The exposed edge of a β-sheet poses a double problem for a binder: its backbone needs hydrogen-bond partners, while the side chains above and below need a surface that fits them. The site here, on the bacterial biopolymer transporter Tol, was of this kind, and the binder was a nanobody.

Target sequence: MQTPKSKVFWLAGVEVATGKGIRYPIQRQHWSVHFNLSPDGKRFAGDGGGPRSVAAPGNGQWIYLFTPRGRELQVEKLVDLRNHDYRLEPNVTFTPDGKWVVFRSNMHGGSHVYAVEVAPAP

Starting nanobody: QVQLQESGGGLVQAGGSLRLSCAASERSVRLNVMGWFRQAPGREREFLAQIRLGDGRTYYAESVKDRTTISRDNAKNTVYLEMNNLNADDTGIYFCAAGRIILLDGVSPFKYWGQGTQVTVSS

This is the structural model for those sequences.
């Protein structure tokens, strides 16, 4: 999913019932070390990246929520990770009910686990 | 925008109790945690207690947990702090705080703050 050599990073989805792959362009500032699919398969979370943790310098340091809108992704910034050192990968993950995004961070010293609530899917 | 308004401060006799309220209003943001801090003259702001608004789970500073209770009334968008057996060291400005992000094993990162309410403990 992530590629250090591309200026545009594609997020591929698979529609389980049909097995189709779906690709969405992801702008460079939204490239992420990890992505995680919501339990209902309709949205993605990404954990951004620091200057040395993804192939594209200038990456944003945020927990992102991506919502497909046609052939594009609507992007919401959930958590500011400006003080996070990406040598610790946040490993963004939805809870099983899809209501929260969980991640780890050293942004307050040490390694801690955080949760942020997400709005229901439209 | 979130606005937090503390009330219930004032003069309290040593050995007495305080009960503070914090009402959250004008909300364009879903709040998930609220808490209380205090600042004594010449000291840094000190965490006292927090409560998760969704499930009511509480977390207290060790130094005050034996005499402190945080509670919520979600229908009124209000949290309360009750502290018993007060002494002069409890004098200070008490701040309500709120946030969207929950730290699962510690003090959550609070983004929104009230103006504070003065509590003065007399001997």
């Amino acid at each position: 999913m992530q590629t250090p050599k591309s200026k545009v990073f594609w997020l591929a989805g698979v529609e389980v019932a049909t097995g189709k792959g779906i690709r969405y362009p992801i702008q460079r500032q939204h490239w992420s070390v990890h992505f995680n699919l919501s339990p209902d398969g309709k949205r993605f979370a990404g954990d951004g990246g620091g200057p040395r943790s993804v192939a594209a310098p200038g990456n944003g340091q945020w927990i992102y929520l991506f919502t497909p809108r046609g052939r594009e992704l609507q992007v919401e910034k959930l958590v500011d990770l400006r003080n996070h050192d990406y040598r610790l990968e946040p490993n963004v993950t939805f809870t099983p009910d899809g209501k929260w995004v969980v991640f780890r961070s050293n942004m307050h010293g040490g390694s801690h686990v955080y949760a942020v609530e997400v709005a229901p899917a439209p | 925008q979130v606005q937090l308004q503390e009330s219930g401060g004032g003069l309290v006799q040593a050995g007495g109790s305080l009960r503070l309220s914090c009402a959250a209003s004008e909300r364009s943001v879903r709040l998930n945690v609220m808490g209380w801090f205090r600042q004594a003259p010449g000291r840094e702001r000190e965490f006292l207690a927090q409560i998760r608004l969704g499930d009511g789970r509480t977390y207290y500073a060790e130094s005050v947990k034996d005499r402190t209770t945080i509670s919520r009334d979600n229908a009124k968008n209000t949290v309360y702090l009750e502290m018993n057996n007060l002494n002069a060291d409890d004098t200070g400005i008490y701040f309500c705080a709120a946030g969207r992000i929950i730290l699962l094993d510690g003090v959550s990162p609070f983004k929104y703050w009230g103006q504070g309410t003065q509590v003065t403990v007399s001997s």

All structures and binding changes below were computed predictions, not measurements. Residues are numbered sequentially along each chain, without an antibody numbering scheme.

In the starting model, the nanobody's CDR3 lay along a target strand, pairing the backbones of I102 and L104 with target A115 and V113, respectively. CDR1 reached target W100 and E117. Each mutant was built on the best design so far, the current lead, and compared with it.

## Mutant 1: N32L and L103W

N32 in CDR1 rested on target W100, and L103 in CDR3 lay against target H112 and Y114. What N32L and L103W did together was reduce predicted binding, so both were dropped. The mutant could not be placed reliably on the target, leaving no contacts to explain the loss.

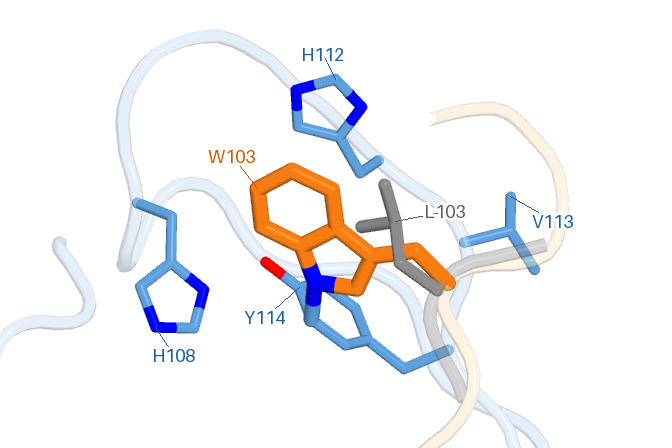
L103W beside target H108, H112, V113 and Y114, with the old side chain gray, the new one orange and target residues blue. Here and below, any dashes link polar atoms that lie close in one sampled model; some don't hold up in repeat predictions, and the text doesn't count them.

## Mutant 2: N32D

N32D put a carboxylate in place of the amide that touched target W100. The change seemed to hurt modelled binding and was discarded. Again no dependable structure emerged, though a negative charge may be unwelcome beside an indole ring and the target's acidic E117.

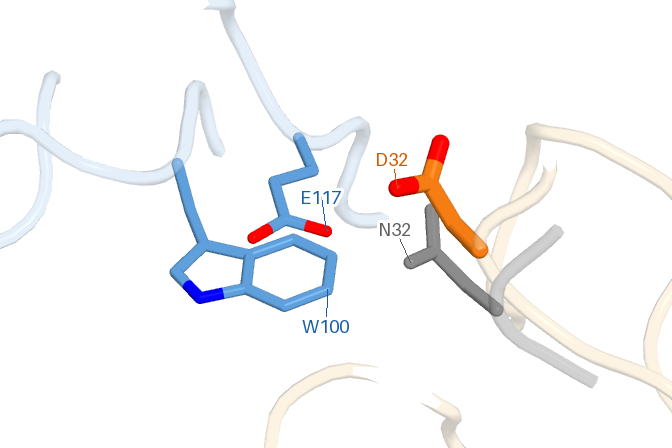
N32D with target W100 and E117.

## Mutant 3: G54S

G54 in CDR2 had no lasting contact with the target. When G54S was applied, predicted binding went up, and this mutant became the current lead. The serine only grazed target W100 and E117, so the gain may have come partly from restraining a flexible loop.

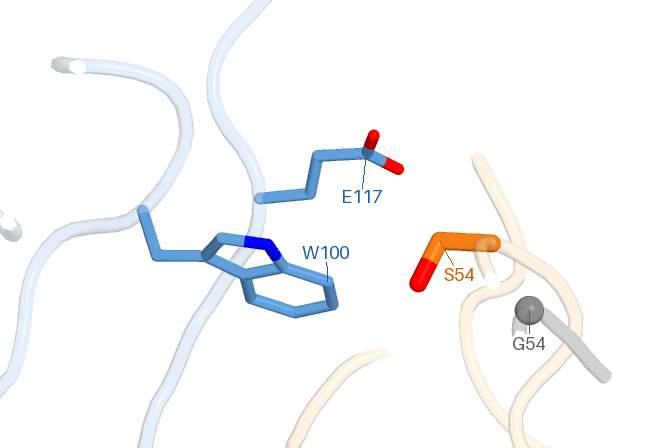
G54S with target W100 and E117.

## Mutant 4: L103N

L103N exchanged the leucine lying on target H112 and Y114 for a polar residue of similar size. If this swap were made, the prediction ran, binding would be greatly improved, and it joined G54S in the current lead.

Asparagine kept both ring contacts. Binder D105 recovered a hydrogen bond to target H112, seen at the start but missing after G54S, while binder I102 stopped packing against target A115. An amide plausibly suited these partly polar rings better than leucine did, and helped position D105.

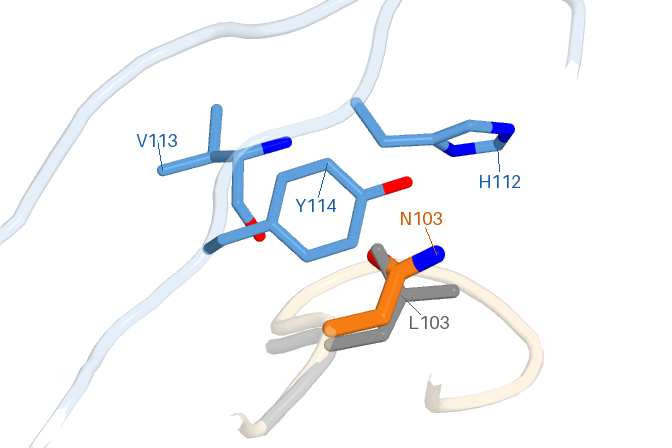
L103N with target H112, V113 and Y114.

## Mutant 5: V29I

V29I slightly enlarged a CDR1 residue that made no consistent target contact. Upon this swap, the complex was predicted to form about as readily, and valine stayed. Isoleucine did not engage the target either, which probably explains the indifference.

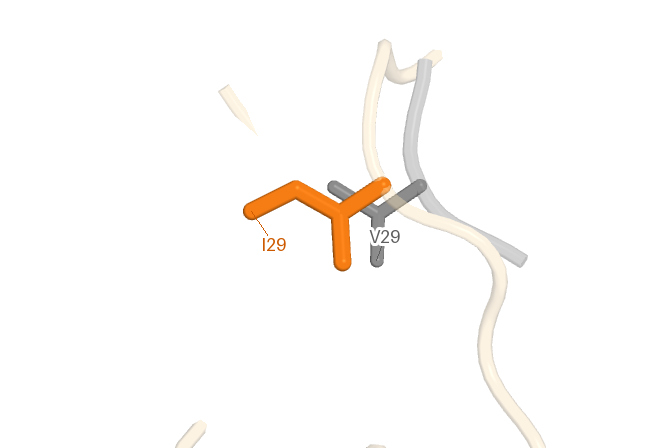
V29I, with no target residue near enough to draw.

## Mutant 6: R30Y and N103G

R30 in CDR1 formed a salt bridge with target E117, and N103 sat against target H112 and Y114. What R30Y and N103G did, basically, was cut predicted binding sharply. Neither was kept.

Tyrosine still touched E117 but could not pair with its charge, and glycine only skimmed target V113 and Y114. Binder R100 lost its hydrogen bond to target L78, although binder L104 reached target V102 and D105 bonded to the target's V113 backbone. The lost charge pair, a looser CDR3, or both could have been responsible.

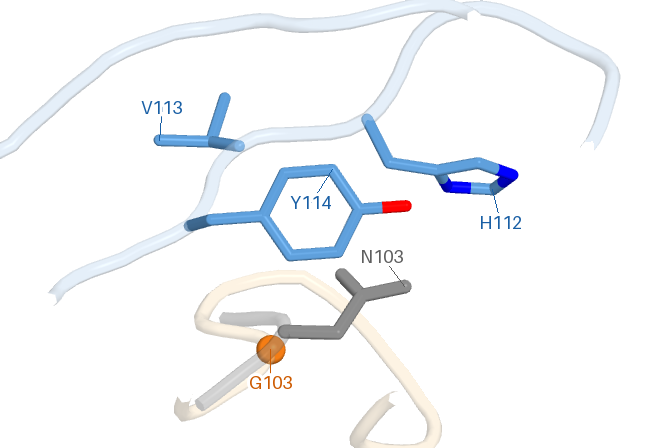
N103G with target H112, V113 and Y114.

## Mutant 7: V107I and P109V

In CDR3, V107 had no regular target partner, whereas P109 leaned on target H108 and Y114. The V107I and P109V changes seemed to do almost nothing to computed binding, so the current lead stood. Isoleucine found no partner and valine took over proline's contacts, suggesting that either compact side chain could serve at 109.

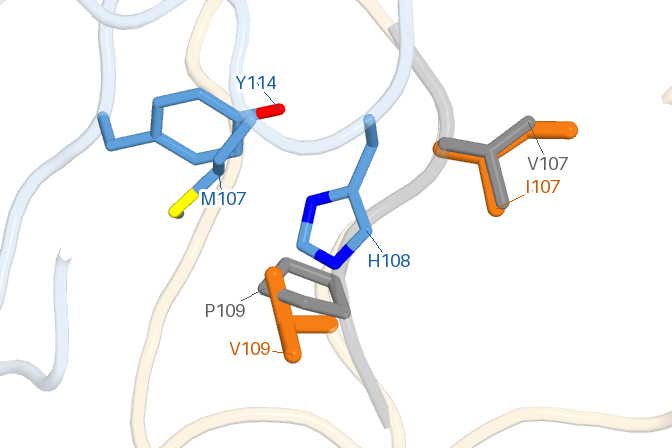
P109V and V107I with target M107, H108 and Y114.

## Mutant 8: S54L and D105E

S54 brushed target W100, while D105 both touched and hydrogen-bonded to target H112. With S54L and D105E applied, expected binding went down, and the pair was set aside.

Leucine settled against W100, but glutamate left H112 for target V113. The longer acid may have overshot its hydrogen-bond partner, though a cost from leucine could not be excluded.

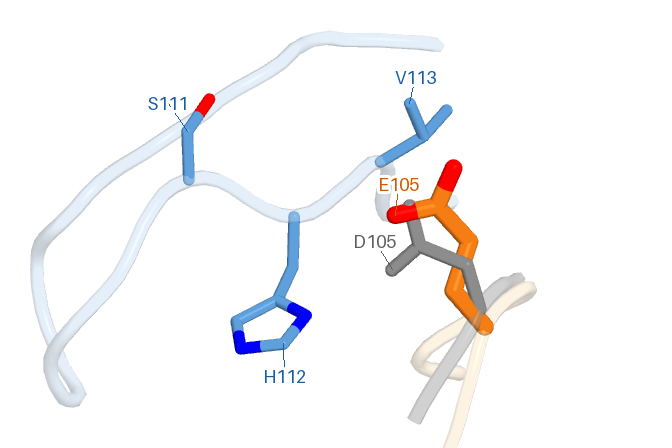
D105E with target S111, H112 and V113.

## Mutant 9: N103L and V107I

N103L restored leucine against target H112 and Y114, and V107I again altered a residue without a target partner. Were both made, binding would probably be badly compromised, according to the model. The current lead was retained.

Leucine touched the same rings, but binder D105 lost its bond to H112 and binder L104 came off target A115. This mirrored mutant 4 and pointed to position 103, where asparagine appeared to support its neighbours' contacts.

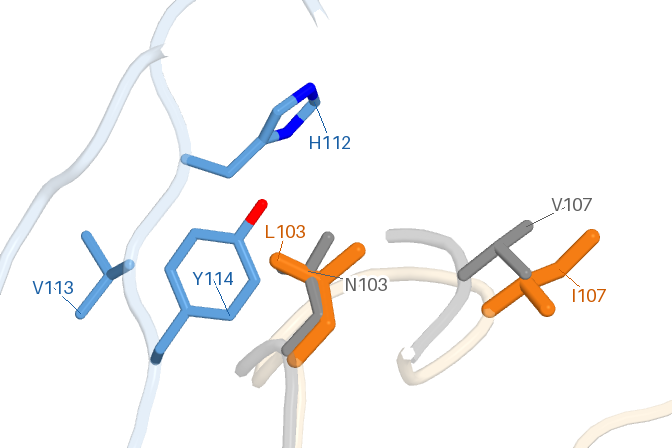
N103L and V107I with target H112, V113 and Y114.

## Mutant 10: L104P and D105E

L104 paired its backbone with target V113 and lay against V113, Y114 and A115, while D105 bonded to target H112. Upon L104P and D105E, the modelled complex formed far less readily, and both were rejected.

Proline hardly reached V113 and Y114, and glutamate held no stable contact. Binder R30 and N103 lost packing on target E117 and H112, respectively, while binder R52 and R100 gained it on target W100 and L78. Proline lacks a backbone NH and so probably broke the strand pairing, though D105E may have added to the damage.

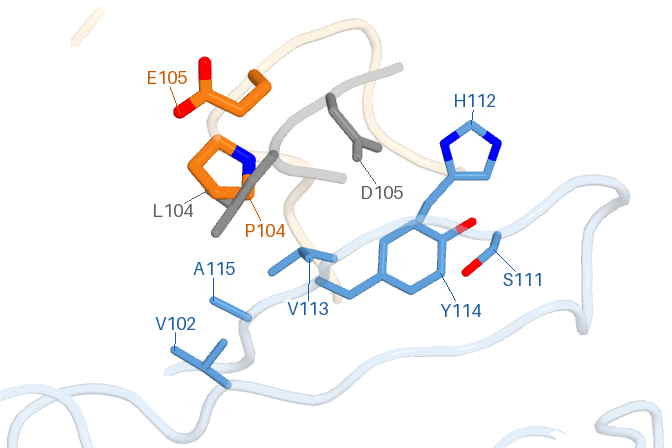
L104P and D105E with target V102, S111, H112, V113, Y114 and A115.

## Mutant 11: G106W

G106 in CDR3 made no persistent contact with the target. What G106W did was leave predicted binding essentially as it was, so glycine remained. The indole did lie against target H112, but perhaps that contact only repaid the cost of replacing a flexible glycine.

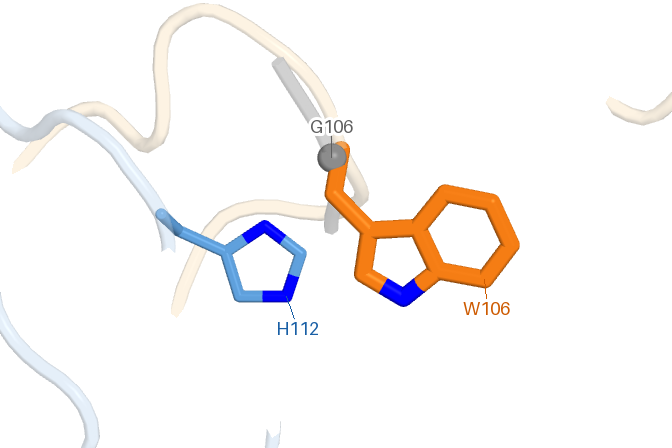
G106W with target H112.

## Mutant 12: I101Y and D105Q

I101 in CDR3 nestled against target V79 and Y114, and D105 held target H112. The I101Y and D105Q changes seemed to hurt predicted binding and were not carried forward.

Tyrosine kept isoleucine's partners and added target M107, H108 and V116. Glutamine abandoned H112 to touch target V113 and bond to its backbone. Losing H112 may have outweighed the wider contact, or the tyrosine may have fitted poorly.

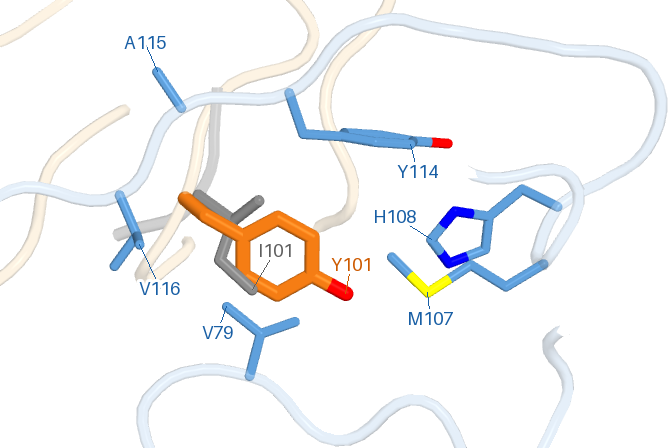
I101Y with target V79, M107, H108, Y114, A115 and V116.

## Mutant 13: L104W

L104W enlarged the leucine covering target V113, Y114 and A115. When it was applied, computed binding went down, and leucine stayed. Tryptophan preserved the backbone bond and the packing on V113 and A115 but lost Y114, possibly because it was too bulky to sit as leucine had.

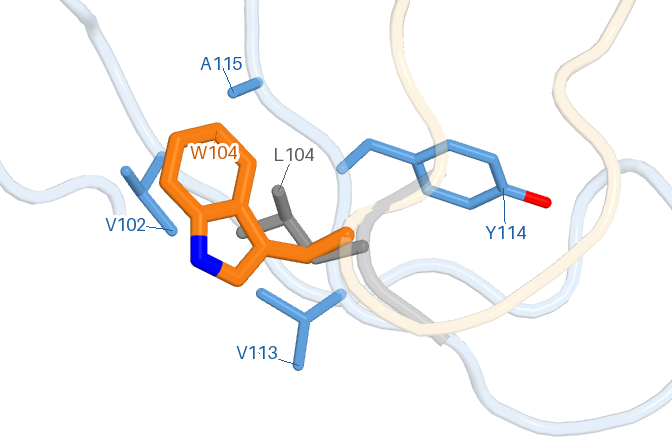
L104W with target V102, V113, Y114 and A115.

## Mutant 14: I102T

I102 pressed its side chain against target W100 and paired its backbone with target A115. If I102T were made, binding was expected to be severely compromised, so the swap was dropped. Threonine retained the backbone bond but no longer reached W100. Strand pairing alone was apparently insufficient without hydrophobic cover for that indole.

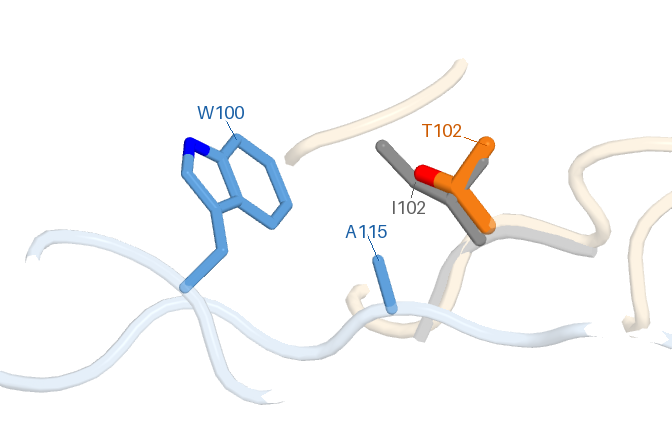
I102T with target W100 and A115.

## Mutant 15: R100Q

Binder R100, in CDR3, donated a hydrogen bond to the backbone of target L78. Upon R100Q, the complex formed about as readily in the prediction, and arginine was kept. Glutamine lost that bond and merely brushed target A115, implying that the bond contributed little.

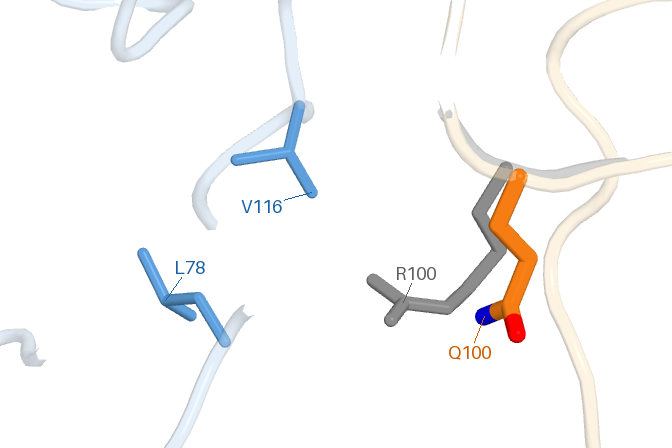
R100Q with target L78 and V116.

## Mutant 16: L104F

L104F offered a flat ring in place of the leucine on target V113, Y114 and A115. The change seemed to hurt modelled binding and was discarded. Phenylalanine kept the same partners and the backbone bond, so the contacts did not explain the loss. Taken with L104W, it suggested a preference for leucine's smaller, branched shape.

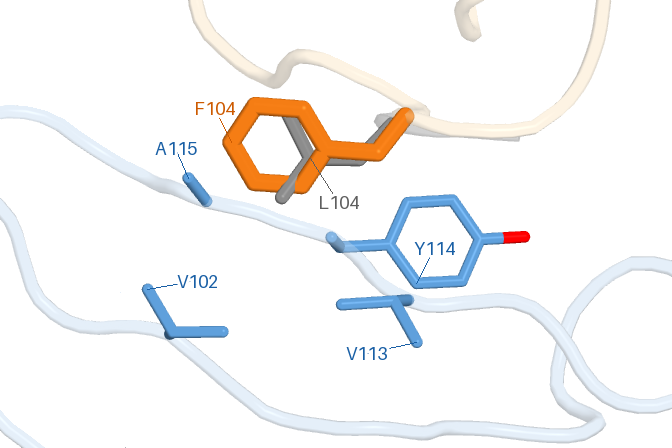
L104F with target V102, V113, Y114 and A115.

## Mutant 17: G99D and P109V

G99, near the start of CDR3, had no settled target contact, and P109 lay on target H108 and Y114. What G99D and P109V did together was boost predicted binding, making this mutant the current lead.

Aspartate did not engage the target, and valine kept only H108. Elsewhere, binder S54 closed onto target W100, and D105 added a bond to the target's V113 backbone. A subtle shift of the loops could account for this. P109V had made little difference alongside V107I, which hinted at a role for G99D, but neither swap was tested alone.

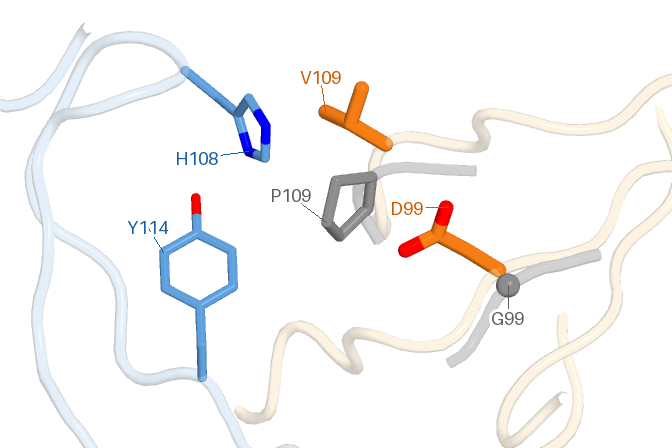
P109V and G99D with target H108 and Y114.

## What the predictions favored

The best design overall carried G54S, G99D, L103N and P109V. It was predicted to bind far better than the starting nanobody, with a confidently modelled interface.

Final nanobody: QVQLQESGGGLVQAGGSLRLSCAASERSVRLNVMGWFRQAPGREREFLAQIRLSDGRTYYAESVKDRTTISRDNAKNTVYLEMNNLNADDTGIYFCAADRIINLDGVSVFKYWGQGTQVTVSS

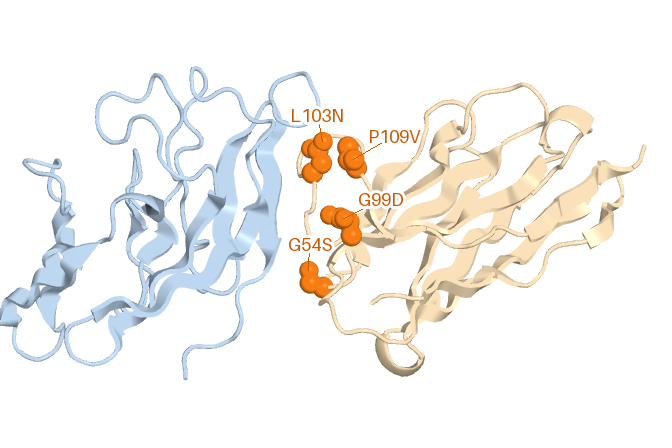
The whole final complex, with the target pale blue, the binder pale orange and side chains that differ from the start as orange spheres.

The predictions favored a CDR3 paired with the target strand through the backbones of binder positions 102 and 104, with closely fitted side chains along it. That meant hydrophobic isoleucine at 102 against target W100, polar asparagine at 103 beside target H112 and Y114, and leucine at 104 over target V113 to A115. A short acid at 105, bonded to target H112, also seemed preferred, although it was only ever replaced alongside another swap.

Around this core, the favored binder had serine at 54 and neutral asparagine at 32 next to target W100. It kept isoleucine at 101 and an arginine at 30 facing target E117, though neither was tested in isolation, and it benefited from D99 and V109 as a pair. Binder positions 29, 100, 106 and 107 appeared tolerant of the swaps tried.

The predictions argued against aromatic rings and probably proline at 104, a small polar residue at 102, leucine at 103 and an acid at 32. Larger side chains that merely touched more of the target brought no predicted gain.